The target was a metal-sensing transcriptional repressor from Alphaproteobacteria, or possibly one domain of it.

Target sequence: MDNGELADRFRRIEQQIGEIRERVQSGHSKADILVAVHAAREVLALFGSDVIGDGITEELATTAASEDPNTRSQRLEALLDLLPYVAF

Starting nanobody, numbered sequentially along the chain: QVKLQQSGGGLVQPGGSLRLSCAASESIFRIPMMGWYRQAPGNQRELVATILSNGGLIYADSVKGRFTISRDNAKNTVYLQMNNLEPGDTAVYYCNLKIVFAGGLVLDYWGQGTQVTVSS

Predicted starting complex, target first:
Amino acid sequence: MDNGELADRFRRIEQQIGEIRERVQSGHSKADILVAVHAAREVLALFGSDVIGDGITEELATTAASEDPNTRSQRLEALLDLLPYVAF
Amino acid sequence: QVKLQQSGGGLVQPGGSLRLSCAASESIFRIPMMGWYRQAPGNQRELVATILSNGGLIYADSVKGRFTISRDNAKNTVYLQMNNLEPGDTAVYYCNLKIVFAGGLVLDYWGQGTQVTVSS
Repeated sequence: MDNGELADRFRRIEQQIGEIRERVQSGHSKADILVAVHAAREVLALFGSDVIGDGITEELATTAASEDPNTRSQRLEALLDLLPYVAF
Repeated sequence: QVKLQQSGGGLVQPGGSLRLSCAASESIFRIPMMGWYRQAPGNQRELVATILSNGGLIYADSVKGRFTISRDNAKNTVYLQMNNLEPGDTAVYYCNLKIVFAGGLVLDYWGQGTQVTVSS
């Protein structure tokens, strides 16, 4: 993820936080505020999943290019350690 | 480009029932949040009910126990069953579909609005 993409992702996250703030400040119902909170949670979760996915893709590409079997095994084990975080 | 087509609504006496429908024009790859908002003249648009992307249900306090939201994923359609209607439920009802796309872009789609009038 390059700096331009990263800036766009944070801008979009901040926009969703702003939606929550605006609803609170404008006196919206608890229900409407919680809808905005859920949308923000989804955007954050998607960002987290993309970070993990980019890391997995990078490690797979580096592992496939490696000629050293021990390095391949170590990188694959590192990828497996990320799996619990993909489901969050 | 998603378009929402609403149907249902109309005039009903207090205590009556209505069912609103909202169909999306195309299948949605990501599971959306789908729901209903309403707006009476001179008021802000307010949430009525929403089905969250994880299947959770949110209702406004004023409609709990009287309204039921449901979804038919095969038809890309959300429904609002409104029972025991009151004059305070009189409003234009808008369907909303909110999608989180890849890259974290959040887009809202709105239906055309459907008038519901509860009058004795």

All structures and effects on binding described here were computed, not measured.

The Ile58Val + Val100Leu design was predicted to bind more weakly than the starting nanobody. Originally, Ile58 in CDR2 lay against the target's Ala31, Leu34 and Val35, while Val100 in CDR3 met its Glu42 and Val43. Both substitutions preserved hydrophobic character, but the model could not place the variant reliably, so neither could be singled out. The starting sequence remained the working design.

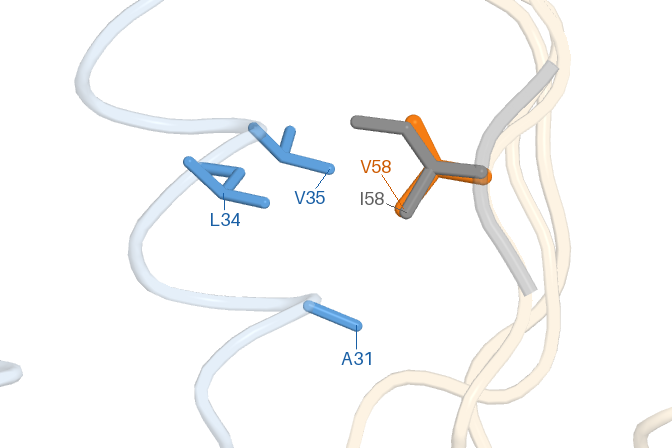
Ile58Val beside target Ala31, Leu34 and Val35, with the old side chain gray, the new one orange and target residues blue. Here and below, any dashes link polar atoms that lie close in one sampled model; the description keeps to bonds found in a majority of the models.

Ser53Lys + Gly104Ile made binding much less likely, by the model. Ser53 in CDR2 had hydrogen-bonded to the target's His38 and Glu42, and Gly104 in CDR3 had grazed its Arg9, Arg12, Val43 and Leu46. No dependable complex emerged. A long lysine might not reproduce serine's short-range bonds, and isoleucine may have crowded a space that suited glycine.

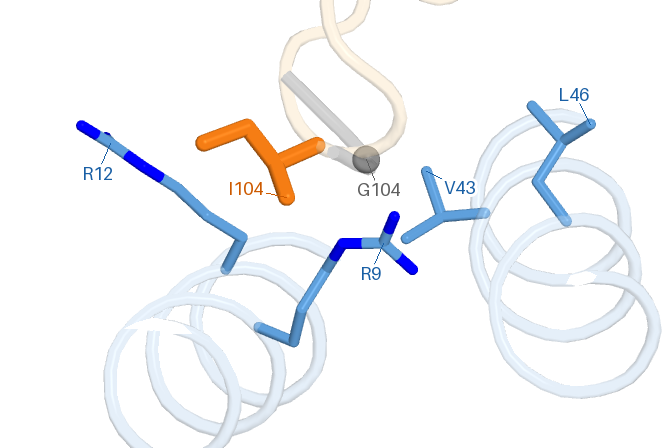
Gly104Ile with target Arg9, Arg12, Val43 and Leu46.

Weaker binding was also predicted for Leu105Arg + Val106Ile. These CDR3 positions had rested against the target's Arg12 and Gln16, respectively. The variant's placement was uncertain, although a new positive charge beside Arg12 was a plausible liability.

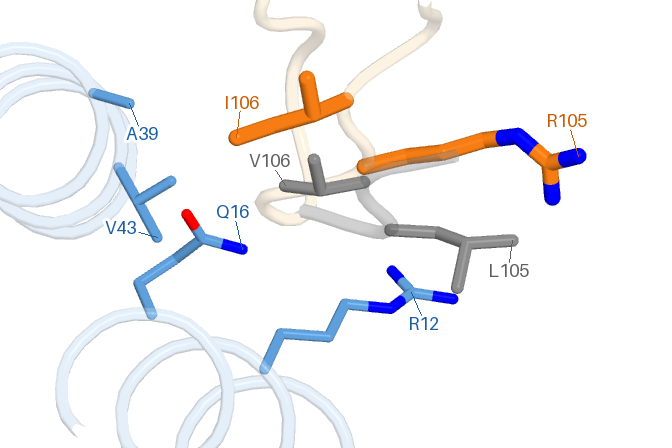
Leu105Arg + Val106Ile with target Arg12, Gln16, Ala39 and Val43.

Ile58Leu + Ala102Arg was predicted to strengthen binding and became the working design. In CDR3, Ala102 had only brushed the target's Arg12 and Leu46, whereas the longer, positively charged arginine formed a salt bridge with its Asp50. Leu58 kept contact with target Leu34 but lost Ala31 and Val35. The salt bridge thus seemed the likelier source of the gain, though the substitutions were not tested separately.

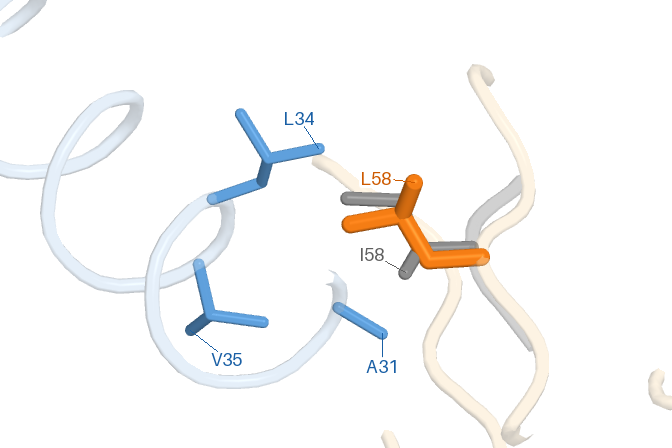
Ile58Leu next to target Ala31, Leu34 and Val35.

With Gly103Tyr + Gly104Val, predicted binding fell sharply below that of the working design. The backbone of Gly103 had hydrogen-bonded to the target's Arg9 and Arg12, and Gly104 had sat lightly against those arginines and Val43. The model found no convincing arrangement for the variant. Glycine permits backbone angles that other residues resist, so replacing both may have distorted this stretch of CDR3.

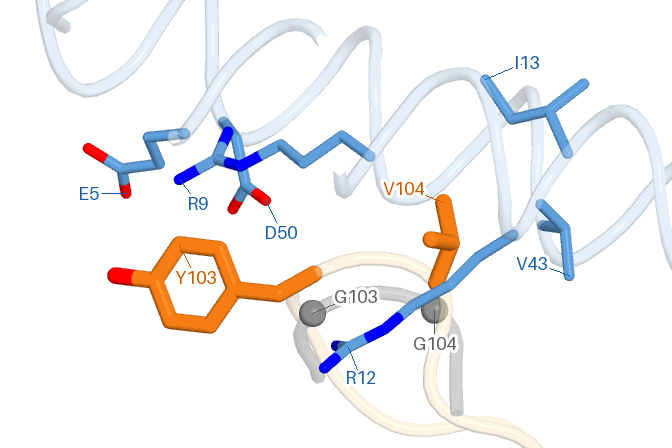
Gly103Tyr + Gly104Val among target Glu5, Arg9, Arg12, Ile13, Val43 and Asp50.

The Leu52Val + Gly103Arg design was less likely to bind, according to the model. Arg103 retained the backbone bonds to target Arg9 and Arg12 and added contact and a salt bridge with Glu5. In CDR2, Val52 still touched target His38, as leucine had, but the binder's Ser53 lost its hydrogen bond to that histidine and Asn54 lost contact with it, while Ser53 settled against target Glu42. A looser hold on His38, or a positive charge near the target's arginines, may have outweighed the new bridge.

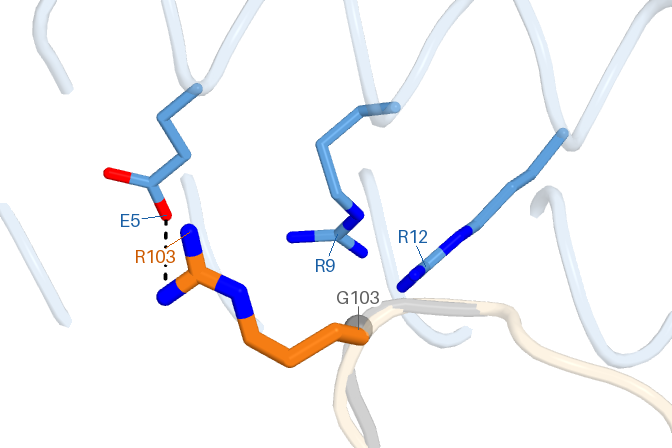
Gly103Arg with target Glu5, Arg9 and Arg12.

Gly103Ser + Gly104Glu was predicted to weaken binding severely. The glycines' backbone bonds and light contacts around target Arg9 and Arg12 could not be traced in the variant, whose position was unresolved. Glutamate might have complemented those arginines, but position 104 also bordered the target's hydrophobic Val43 and may have lacked room for it.

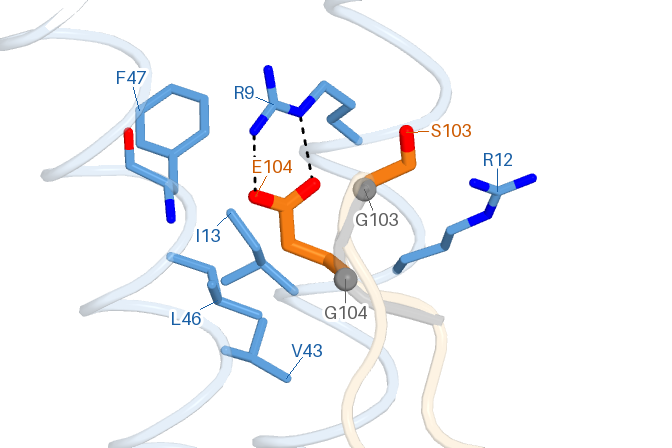
Gly103Ser + Gly104Glu with target Arg9, Arg12, Ile13, Val43, Leu46 and Phe47.

The model likewise judged Phe101His + Gly104Pro far less likely to bind. Phe101 in CDR3 had made only marginal contact with target Leu46, and Gly104 with Arg9, Arg12 and Val43. No trustworthy complex was obtained. Proline restricts the backbone where glycine frees it, which could have disrupted the loop, although a contribution from histidine could not be excluded.

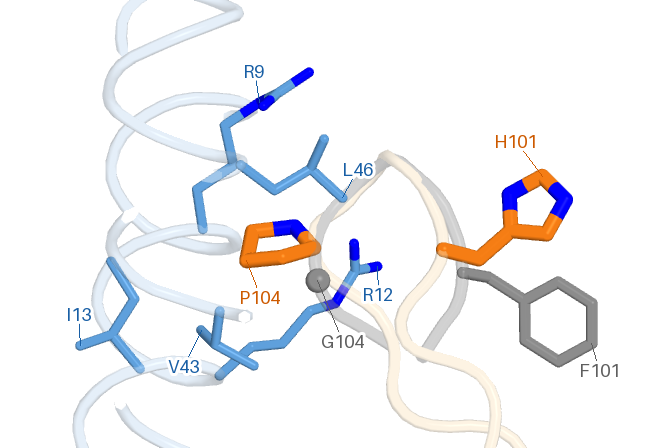
Phe101His + Gly104Pro near target Arg9, Arg12, Ile13, Val43 and Leu46.

A large loss of predicted binding followed Leu52Ala + Leu58Val. These CDR2 leucines had lain against the target's His38 and Leu34, respectively, and the variant could not be positioned with confidence. Shortening both probably left too little hydrophobic surface to cover this part of the helix.

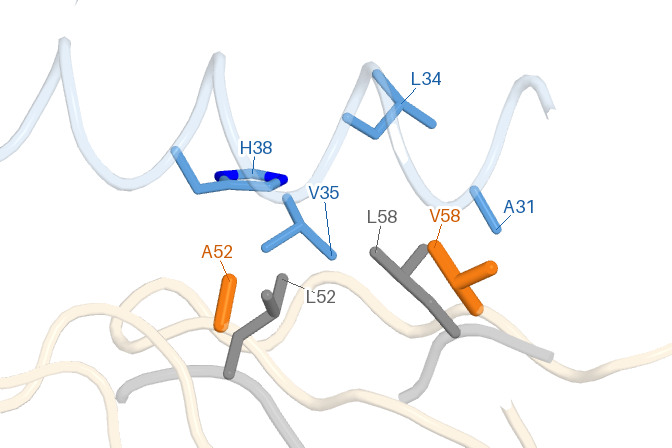
Leu52Ala + Leu58Val facing target Ala31, Leu34, Val35 and His38.

Gly103Tyr + Leu105Trp was predicted to weaken binding. Tyr103 preserved the backbone bonds to target Arg9 and Arg12, and Trp105 lay against Arg12 more fully than leucine had, so the contacts did not explain the decline. Because tyrosine was accommodated here, the much larger loss with Gly103Tyr + Gly104Val probably owed more to the valine.

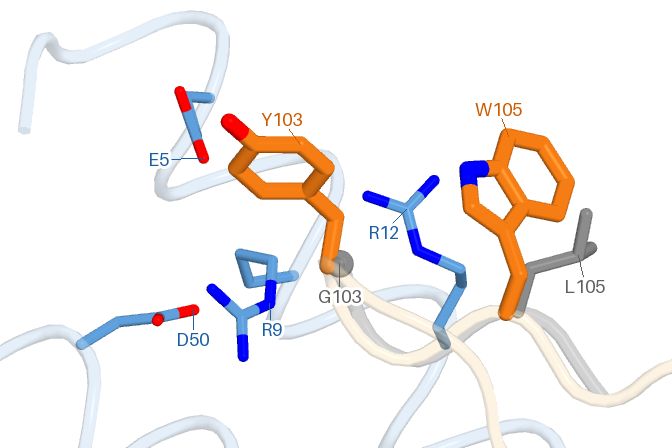
Gly103Tyr + Leu105Trp with target Glu5, Arg9, Arg12 and Asp50.

Ser53Gly + Gly104Ala lowered the modelled likelihood of binding. Serine's hydrogen bonds to target His38 and Glu42 gave way to a backbone bond to His38 alone. Ala104 pressed more closely against target Arg9 and Arg12 than glycine had, but the binder's Gly103 lost its backbone bond to Arg9. Even a methyl group at 104 may therefore have nudged the loop, though the missing serine hydroxyl could also explain the result.

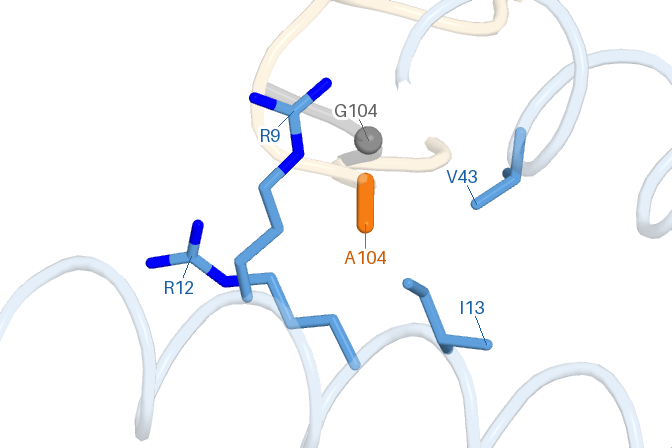
Gly104Ala beside target Arg9, Arg12, Ile13 and Val43.

For Pro32Ile + Gly103Asp, the model predicted stronger binding, and both substitutions entered the working design. Pro32 in CDR1 had made no consistent contact, whereas Ile32 lay against the target's Ala39 and Glu42 and formed a backbone hydrogen bond to His38. Asp103 kept the backbone bond to target Arg9 and formed a salt bridge with Arg12, complementing this basic patch. Either substitution could have driven the gain.

Elsewhere, the binder's Met33 and Leu58 gained contact with target Val35, and Ser53 added a backbone bond to His38. Framework Tyr37 lost its hydrogen bond to target Asp32, however, and Val100 drew back from target Glu42 and Val43.

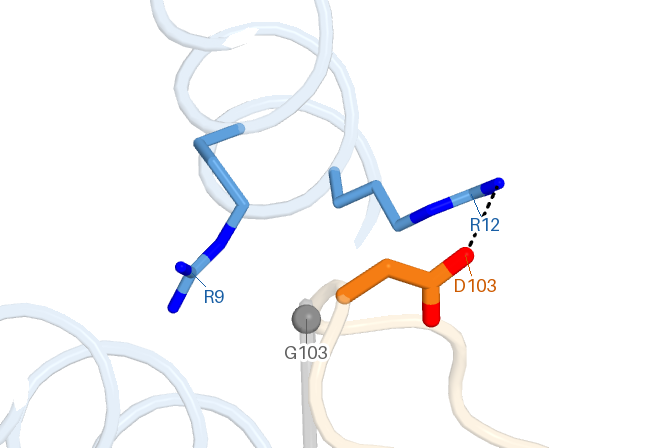
Gly103Asp with target Arg9 and Arg12.

Met33Asn + Val100Leu further strengthened predicted binding and was carried into the working design. Val100 had by then only skimmed the target's Val43 and Leu46; the longer leucine nestled against both and against Glu42. In CDR1, Asn33 gave up methionine's contacts with target Val35, His38 and Ala39, apart from a faint touch on Val35. The binder's Tyr37 regained its hydrogen bond to target Asp32 and lay against that residue, while Ser53 lost its backbone bond to His38. Leucine plausibly filled a hydrophobic patch better, but it had also appeared in the unfavorable Ile58Val + Val100Leu design, so any benefit seemed to depend on the accompanying residues.

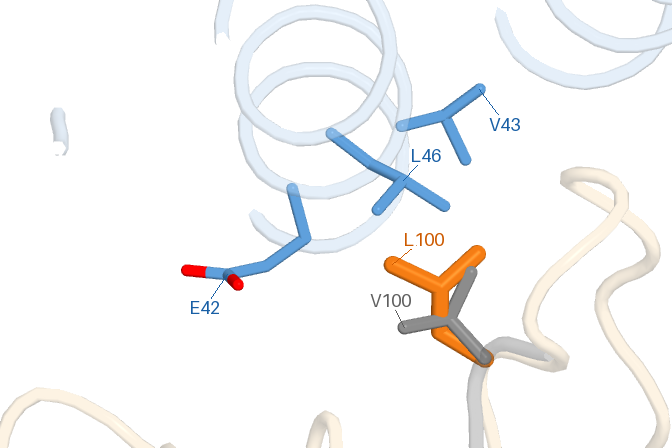
Val100Leu against target Glu42, Val43 and Leu46.

Ile32Glu + Arg102Ile reduced the likelihood of binding, by the model. The binder's Glu32 still touched target Glu42, now bringing negative charges together, and lacked isoleucine's Ala39 contact and backbone bond to His38. Ile102 removed a positive charge from near target Arg9 but forfeited the Asp50 salt bridge, merely grazing Arg9, Leu46 and Asp50. Poorer charge matching probably outweighed a new contact between the binder's Lys98 and target Ala39.

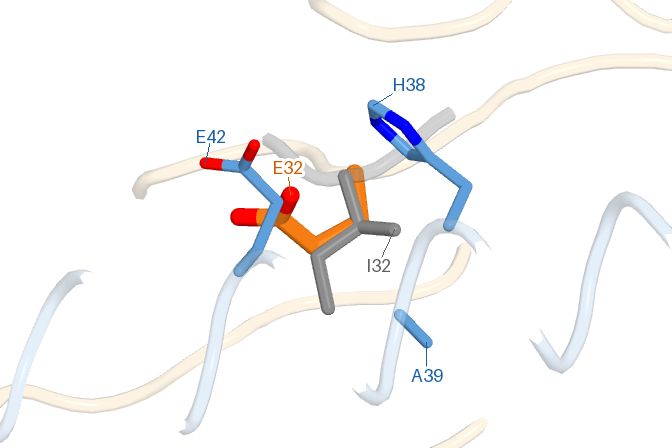
Ile32Glu with target His38, Ala39 and Glu42.

Binding was predicted to be far weaker with Ile32Met + Gly104Val. Ile32 had engaged the target's His38, Ala39 and Glu42, while Gly104 lay just within reach of its Arg9, Arg12, Val43 and Leu46. No reliable binding mode was found. Methionine's effect could not be separated, but the result matched the other designs that placed anything larger than alanine at 104.

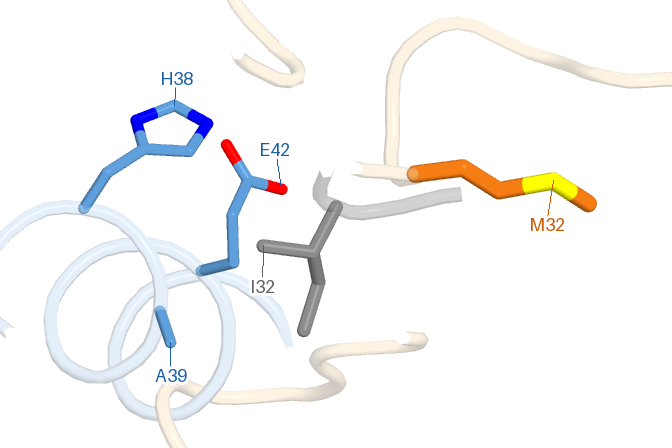
Ile32Met, laid onto the earlier design's pose, with target His38, Ala39 and Glu42.

The Asn33Leu + Leu100Met design was expected to bind less strongly. Leu33 made fuller contact with target Val35 than asparagine had and reached His38, while Met100 kept leucine's contacts with target Glu42, Val43 and Leu46. The binder's Ser53 recovered its backbone bond to His38, but Tyr37 no longer lay against target Asp32, Asn54 left His38, and Asp103 lost its backbone bond to Arg9. Local gains may thus have come at the expense of the wider fit.

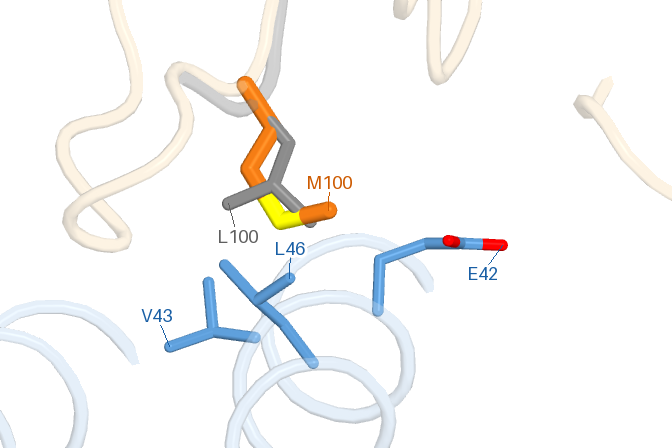
Leu100Met with target Glu42, Val43 and Leu46.

Phe29Tyr + Leu100Tyr also weakened binding in the prediction. Position 29 in CDR1 made no lasting target contact with either side chain. Tyr100 retained target Val43 and Leu46 but lost Glu42, and the binder's Arg30 gained contact with Leu46. The salt bridges from Arg102 to target Asp50 and from Asp103 to target Arg12 both disappeared, suggesting that the bulky ring at 100 had displaced CDR3.

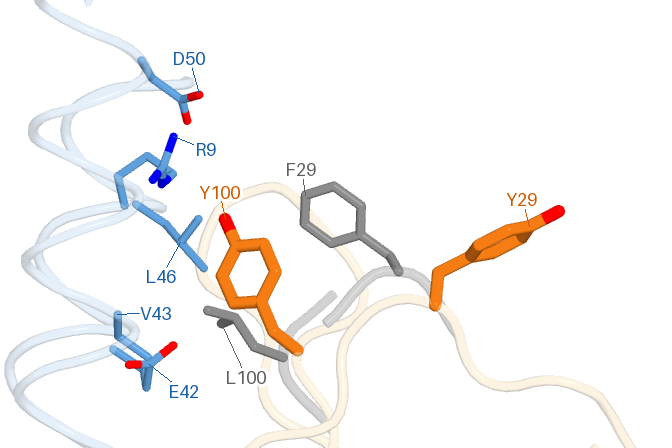
Phe29Tyr + Leu100Tyr with target Arg9, Glu42, Val43, Leu46 and Asp50.

Leu58Phe + Leu100Thr left the nanobody much less likely to bind, by the model. Leu58 had covered the target's Leu34 and Val35, and Leu100 its Glu42, Val43 and Leu46. The variant's placement was too uncertain to assign contacts. Phenylalanine may have been too bulky for its site, or threonine too short and polar for the other.

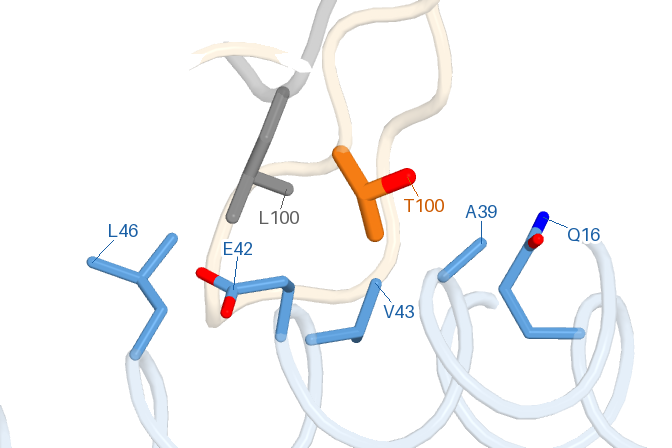
Leu100Thr, laid onto the earlier design's pose, with target Gln16, Ala39, Glu42, Val43 and Leu46.

The best design overall carried Pro32Ile + Met33Asn + Ile58Leu + Val100Leu + Ala102Arg + Gly103Asp. It was predicted to bind far more strongly than the starting nanobody, although confidence in its modelled interface was only moderate.

Final sequence: QVKLQQSGGGLVQPGGSLRLSCAASESIFRIINMGWYRQAPGNQRELVATILSNGGLLYADSVKGRFTISRDNAKNTVYLQMNNLEPGDTAVYYCNLKILFRDGLVLDYWGQGTQVTVSS

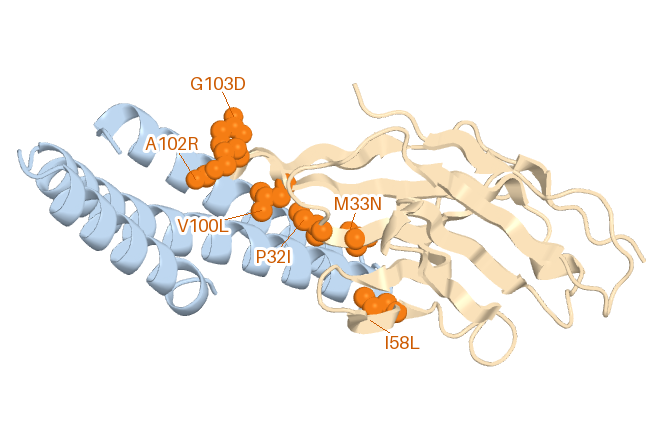
The whole final complex, with the target pale blue, the binder pale orange and side chains differing from the start as orange spheres.

Taken together, the predictions favored a binder that laid medium-sized aliphatic side chains along the target's helices: Ile32 against target Ala39 and Glu42, Leu52 against His38, Leu58 against Leu34 and Val35, and Leu100 against Glu42, Val43 and Leu46. They also favored complementary charges, with the binder's Arg102 paired to target Asp50, Asp103 to Arg12, and the unchanged Arg30 to Glu42. Ser53 supplied hydrogen bonds to target His38 and Glu42, with Asn54 alongside His38, while position 33 needed little contact. Framework Tyr37 and Leu47 held the region around target Asp32, and Leu105 and Val106 covered target Arg12 and Gln16.

The clearest thing to avoid was replacing the binder's Gly104, since every design that did so was predicted to bind more weakly, usually by a wide margin. The predictions also disfavored designs with shorter side chains at 52 or 58, aromatic rings at 58 or 100, a short polar residue at 100, an acid at 32, or arginine at 103 or 105 beside the target's own arginines. Because substitutions were always made in pairs, these preferences remained inferences about individual positions.